# Reading a minibinder interface on a bacterial hydrolase

The target is a putative bacterial metal-dependent hydrolase with a TIM-barrel fold. The site is mostly helical and mixes exposed hydrophobic side chains with charged ones.

Target sequence: MAFPEAPPIRLILDAHTHCGYTVPYEDLAAEWKLGGIDGGVVFSPVEEIYDRYDPFFTDSQEYALKRRRVHEYLLKSASDTIFPYFFVWNDFPRIPDGFFGIKWHRHADEPVYAYGTPSCDRTIEEICEKRLPIVLEEEFQNTLSFIRKIDGRTIVIIPHLGHLNGGYFKLKKAGVFENQHVWVDTALAAEWEIGDFVSTYGSERIMFGSDYPFGTPSRERRKIDSLFSGTDLKAILGGNLLRLLGNKAENFCRA

Starting binder, an 86-residue minibinder: MTLYEELKEISEKLNTIRSEKKNELTADKSGLSPEEIEELKEAYEEAQDNYDEVEMIIKNGEEMGMSEEEIKEAIEFYKKRLKKFQ

Co-folded model of the target and the binder:
Amino acid sequence: MAFPEAPPIRLILDAHTHCGYTVPYEDLAAEWKLGGIDGGVVFSPVEEIYDRYDPFFTDSQEYALKRRRVHEYLLKSASDTIFPYFFVWNDFPRIPDGFFGIKWHRHADEPVYAYGTPSCDRTIEEICEKRLPIVLEEEFQNTLSFIRKIDGRTIVIIPHLGHLNGGYFKLKKAGVFENQHVWVDTALAAEWEIGDFVSTYGSERIMFGSDYPFGTPSRERRKIDSLFSGTDLKAILGGNLLRLLGNKAENFCRA
Amino acid sequence: MTLYEELKEISEKLNTIRSEKKNELTADKSGLSPEEIEELKEAYEEAQDNYDEVEMIIKNGEEMGMSEEEIKEAIEFYKKRLKKFQ
């Protein structure tokens, strides 16, 4: 890394937030300030990407426009401490410049990704070629299949310690966390699960997250403060995210 | 005592702590410093979170895939947390 080994000021960074027209940056920034949080990852609210309440949703001009608008919004929010992720959906566009990672998200009762199509495969290959980390929320079996498909070519981040990917203990029993290319975030996870992950796998592949607006950044940070100290605390509260983003974050930190 | 019974005992103690902190937050706080009020809010929120976590294990532990050994480890974790509130 070209950054100083021990930066003079430790950054506290939130690895998991929704931000867009319906969840404005100003509100997120105010919540971060209350929690002593310097910035983090921002990706669109789901409702600005697809109609999550229609399991047969196939797309529309309205949603294509919403997706363009929210991603332009996120790029304008980017800074030395604000890292927009691109929320991929079934339109499978080319990944625009300026994004630091990918949000790949559906709940089991929401519209299904078109796995196995040429467009989906091309998008996955582009993500891997660019080595963009992927925040993956999917049902259990698709989580396993996705991780196998990526095959370690980039980092797959399981949010919420896997609560919405089938459950932390199910993923643990499946050997998912033995894979060094699988990381996690702590957003809305139980303190026991967070503690178990660190005691089992170490502190290097786990990142503080809040899931704002569903979680409260200050309250979620406090879980981490209460469980850890020293090197582990520094890594989880921001050091791991900066290491994950590495070369992509370099220009921001130097500026 | 069964693991389920131990979890219920922990849940009851956490609920008691949570309720006491809630009552203190809704009472007249004119004699407390801003720092004391913030400490009380944090203690309440922590007790609430721990209560919810234990209730989730009681209601959904088997569905979540927890083994008996994992439930025992969770019990020990929350027993330590109960001492923190004392």

The binder's second helix runs past target R219, R222, A190 and E191. Its third helix and the preceding loop meet target F169, K173, W192, S226 and L227. Every structure and every effect on binding here is a computational prediction, not a measurement.

Each candidate is made from the template, the best design so far, and compared with it. Substitutions always belong to the binder.

## 1. D49E and E63K

Both positions lie in the binder's second helix. D49 forms a salt bridge with target R219, while E63 has no lasting contact. Is this candidate a poorer binder than the template?

Result: Yes, it is predicted to be far poorer, and the template stays.

The model cannot place the candidate reliably. Lengthening residue 49 may disturb its salt bridge, but the charge reversal at 63 could also matter.

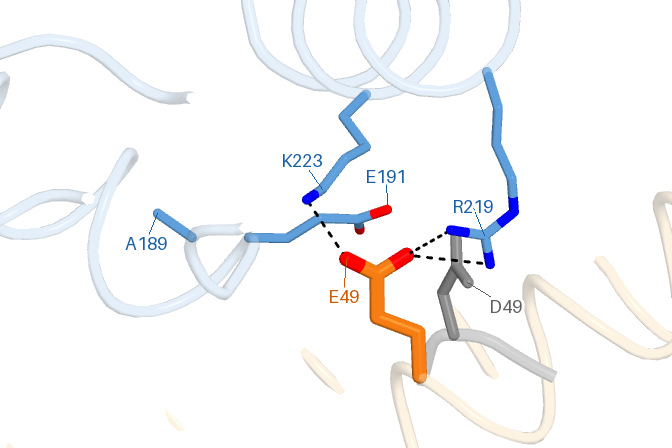
D49E near target A189, E191, R219 and K223, with the old side chain gray, the new one orange and target residues blue. In every panel, a dashed line is a polar contact in that particular model; some don't hold up in repeat predictions, and the text doesn't count them.

## 2. N50L

Binder N50, in the second helix, only grazes target E191. Is leucine here a gain or a loss for binding?

Result: Seemingly a large gain in predicted binding. N50L enters the template.

L50 also just brushes E191, so the contacts do not explain the gain. Leucine favors helices more than asparagine does and may steady this stretch.

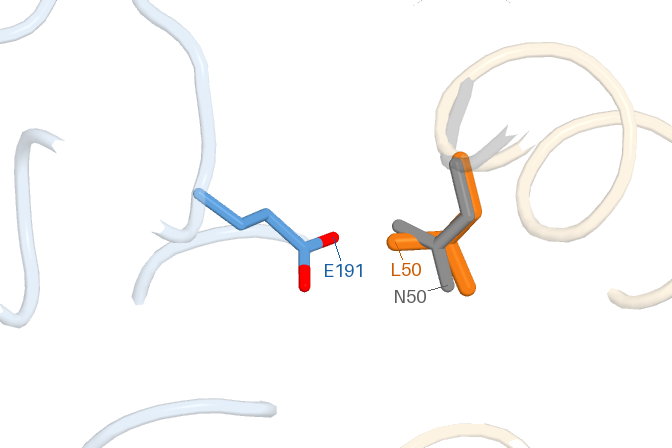
N50L beside target E191.

## 3. E70Q and A74D

In the binder's third helix, E70 rests against target F169 and pairs with target K172, while A74 sits against target W192. Do these substitutions strengthen the binder's hold?

Result: No, predicted binding is much weaker, and neither is kept.

No dependable complex emerges. Pressing a charged aspartate against tryptophan is plausibly costly, though glutamine also gives up the charge that pairs with lysine.

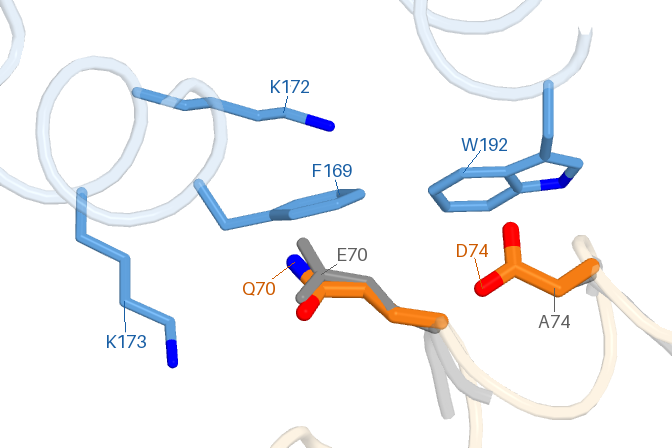
E70Q and A74D, overlaid on the earlier design's pose, with target F169, K172, K173 and W192.

## 4. D49E

Binder D49, the salt-bridge partner of target R219, now changes alone. Does the candidate gain or lose affinity?

Result: It loses predicted affinity, and D49 stays.

E49 trades R219 for a salt bridge with target K223 and lies near the like-charged target E220. Binder E70 also picks up target K173. The extra methylene probably carries the charge at 49 into a less suitable spot.

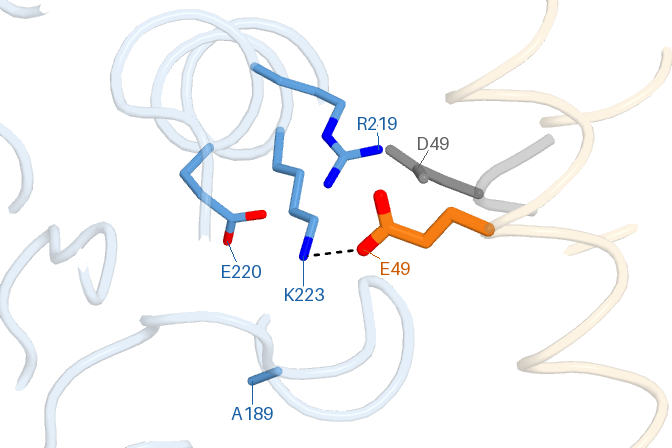
D49E among target A189, R219, E220 and K223.

## 5. E45D and F77L

Binder E45, in the second helix, lies against target R219 and bridges to R222. Binder F77, in the third, contacts target E191, W192 and L227. Is the pair favorable or unfavorable for binding?

Result: Unfavorable, by prediction. The template is unchanged.

D45 moves its salt bridge to R219. L77 and binder A74 both lose W192, which binder I57 and M64 now touch, and binder E70 approaches the acidic target D196. The smaller side chains may let the binder shift, though their effects cannot be separated.

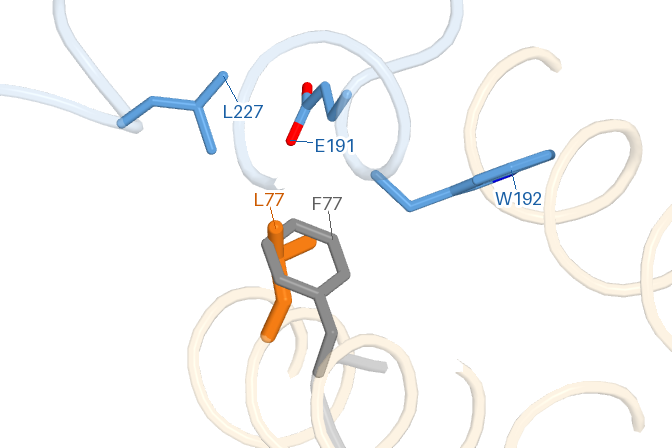
F77L with target E191, W192 and L227.

## 6. E45L and M66D

Binder E45 engages target R219 and R222, and M66, in the loop, covers target F169 and W192. Is this candidate a poorer binder than the template?

Result: Yes, a far poorer one in the model, so it is set aside.

Its placement is too uncertain to read contacts from. Either mismatch could be responsible: leucine cannot form a salt bridge, and aspartate is an unlikely partner for aromatic rings.

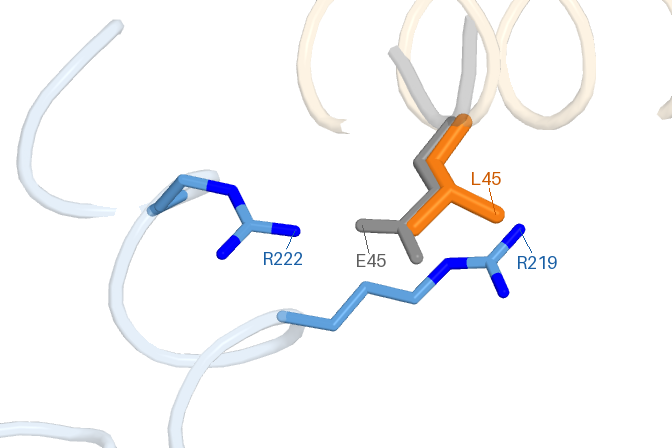
E45L, superimposed on the earlier design's pose, near target R219 and R222.

## 7. M64V and S67D

Binder M64 ends the second helix and lightly touches target F169, K170 and E193. Binder S67, in the loop, grazes target K173. Do the substitutions bring a gain or a loss?

Result: Seemingly a large loss in computed binding. Neither goes forward.

V64 skims target G166, G167, F169 and K170. D67 gains a salt bridge to K173, and binder E70 switches from target K172 to K173. These contacts leave the loss unexplained, although β-branched valine may unsettle the helix end.

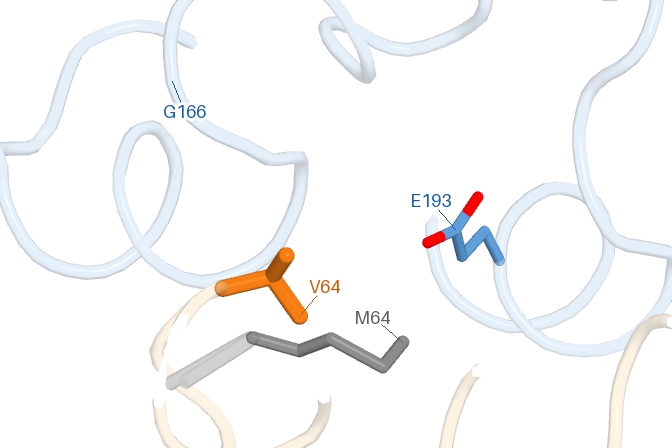
M64V with target G166 and E193.

## 8. E53M and K84L

Binder E53, in the second helix, nestles against target A190 and E191 and hydrogen-bonds to the E191 backbone, despite their like charges. Binder K84, in the third, hydrogen-bonds to the backbone of target S226. Do hydrophobic replacements tighten the hold?

Result: No, modelled binding becomes much weaker, and the template stands.

The model finds no convincing arrangement. Both substitutions remove a side chain that bonds to target backbone, suggesting that at least one of these bonds helps position the binder.

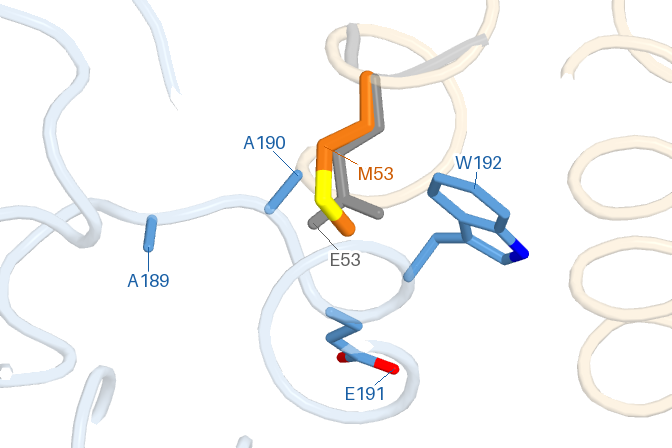
E53M, laid onto the earlier design's pose, with target A189, A190, E191 and W192.

## 9. E42N and Q48D

In the binder's second helix, E42 leans on target R222 and Q48 scarcely reaches target R219. Does this candidate gain or lose affinity?

Result: It gains predicted affinity. Both substitutions join N50L in the template.

N42 keeps its contact with R222 and adds a hydrogen bond, while D48 forms a salt bridge with R219. Binder E70 moves from target K172 to K173. Short polar side chains seem to suit these arginines, though neither substitution can take sole credit.

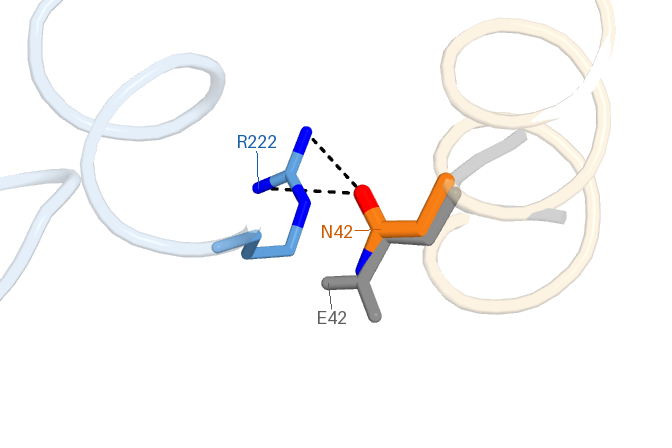
E42N beside target R222.

## 10. S11V and D49E

Binder S11, in the first helix, has no consistent target contact. Binder D49 bridges to target R219, lies against K223 and sits near E220. Are the substitutions favorable or unfavorable?

Result: Strongly unfavorable in the prediction, so both are dropped.

V11 stays clear of the target. E49 loses R219 and K223 but remains near E220, and binder D48 loses its R219 salt bridge too. Glutamate again seems too long, though valine may contribute.

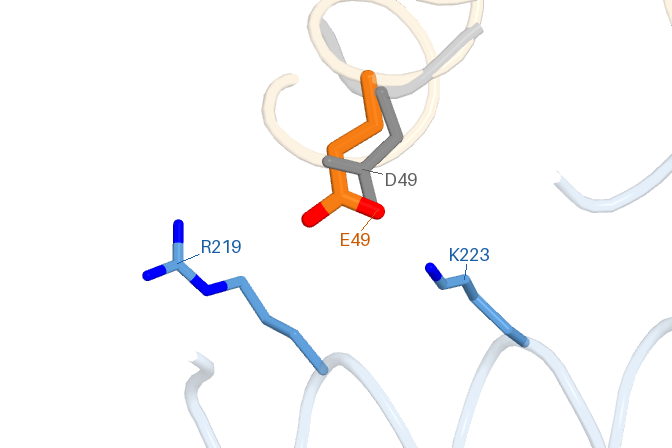
D49E with target R219 and K223.

## 11. E70D and I71V

In the binder's third helix, E70 touches target F169 and pairs with K173, while I71 makes no regular contact. Is this candidate a poorer binder?

Result: No, it is predicted to be about equivalent. The template remains.

D70 preserves both interactions, and V71 stays out of the interface. Position 70 apparently accommodates a shorter acid.

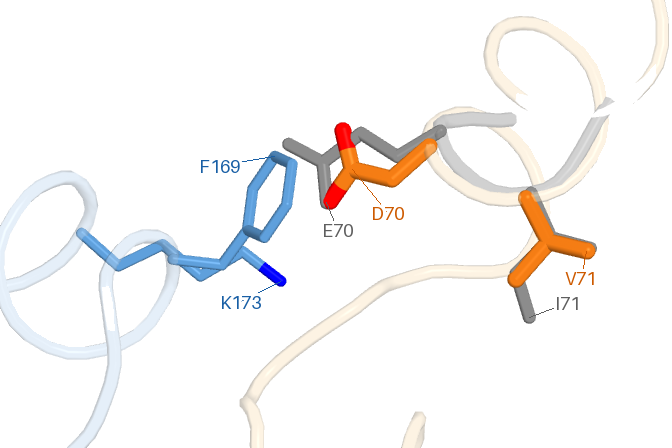
E70D and I71V, with target F169 and K173.

## 12. E45R and D49E

Binder E45 bridges to target R222 and meets R219 through packing and a backbone hydrogen bond. Binder D49 engages target R219 and K223. Is changing both a gain or a loss?

Result: Apparently a large loss in predicted binding, and neither is retained.

No trustworthy binding mode appears. Arginine at 45 would face two target arginines, and that repulsion probably compounds the cost of D49E.

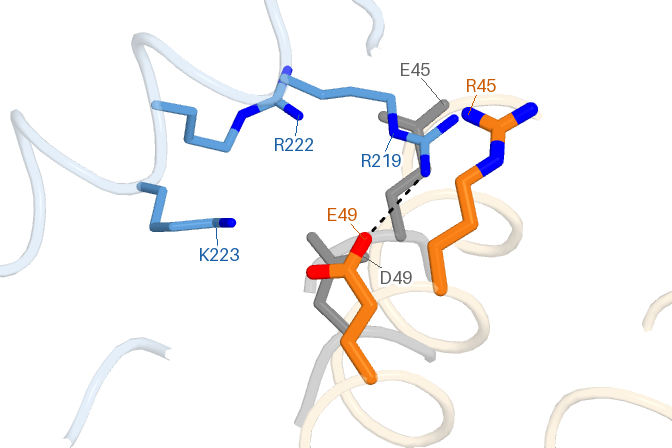
D49E and E45R near target R219, R222 and K223.

## 13. E46S and E73K

Binder E46, in the second helix, has no stable contact in the template. Binder E73, in the third, lies against target W192 and near the like-charged D196. Do these substitutions strengthen binding?

Result: Yes, predicted binding strengthens, and both enter the template.

S46 makes no steady contact either. K73 still lies against W192, without the like-charge encounter with D196. Relieved repulsion is a reasonable explanation, but S46 may share the credit.

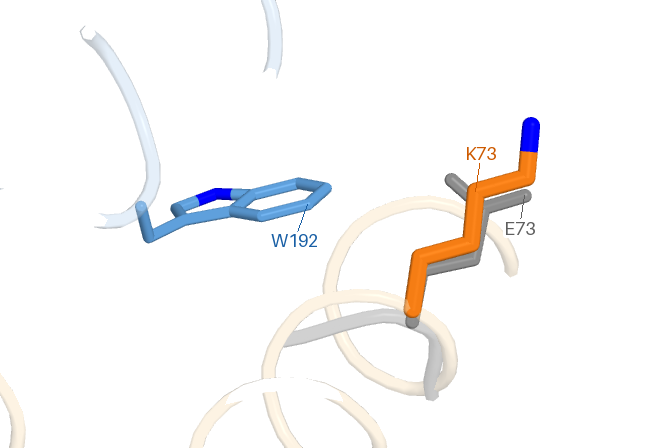
E73K against target W192.

## 14. E70D and Q86D

Binder E70 contacts target F169 and bridges to K173, while the terminal Q86 has no persistent contact. Does the candidate gain or lose affinity?

Result: Neither; predicted affinity is roughly conserved, and the template stays.

D70 keeps F169 but loses the salt bridge, D86 stays clear, and binder D49 comes close to target E220. The K173 pairing therefore looks dispensable here.

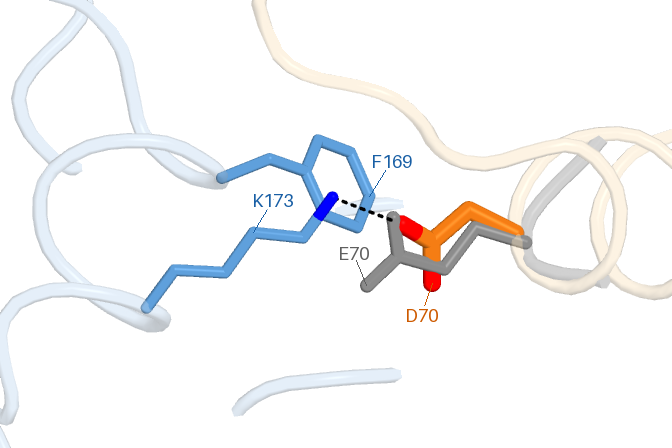
E70D with target F169 and K173.

## What this target wants from a binder

The best design is candidate 13, which carries E42N, E46S, Q48D, N50L and E73K. It is predicted to bind far better than the start, with a confidently modelled interface.

Final sequence: MTLYEELKEISEKLNTIRSEKKNELTADKSGLSPEEIEELKNAYESADDLYDEVEMIIKNGEEMGMSEEEIKKAIEFYKKRLKKFQ

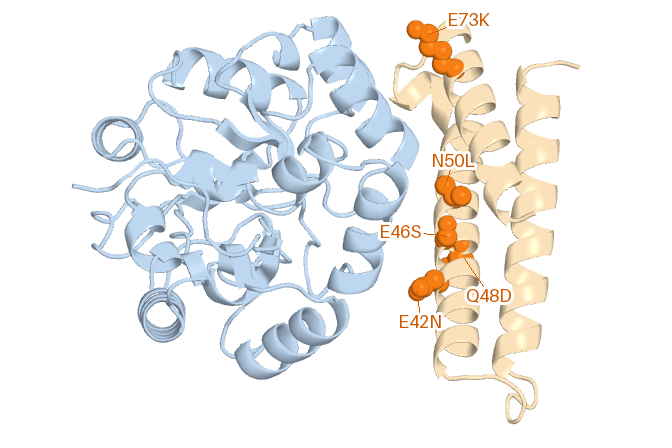
The final complex, with the target pale blue, the binder pale orange and side chains that differ from the start as orange spheres.

Facing target R219, R222 and K223, the predictions favor short polar or acidic side chains: binder N42, D48 and D49, together with E45. Near target E191 they favor leucine at 50, the largest predicted gain, and retaining the backbone hydrogen bond from E53. Binder R81 also bridges to E191 and bonds to target S226, though it is never varied.

Around target F169, W192 and L227, the favored design offers the nonpolar surfaces of binder M66, A74, F77 and Y78, with lysine at 73. Position 70 accepts either acid.

The clearest thing to avoid is glutamate at 49, since every candidate carrying it is predicted to bind worse. Paired substitutions also caution against aspartate at 66 or 74, a smaller side chain at 77, replacing E45, hydrophobic residues at 53 and 84, and M64V with S67D. An added salt bridge does not by itself ensure better predicted binding.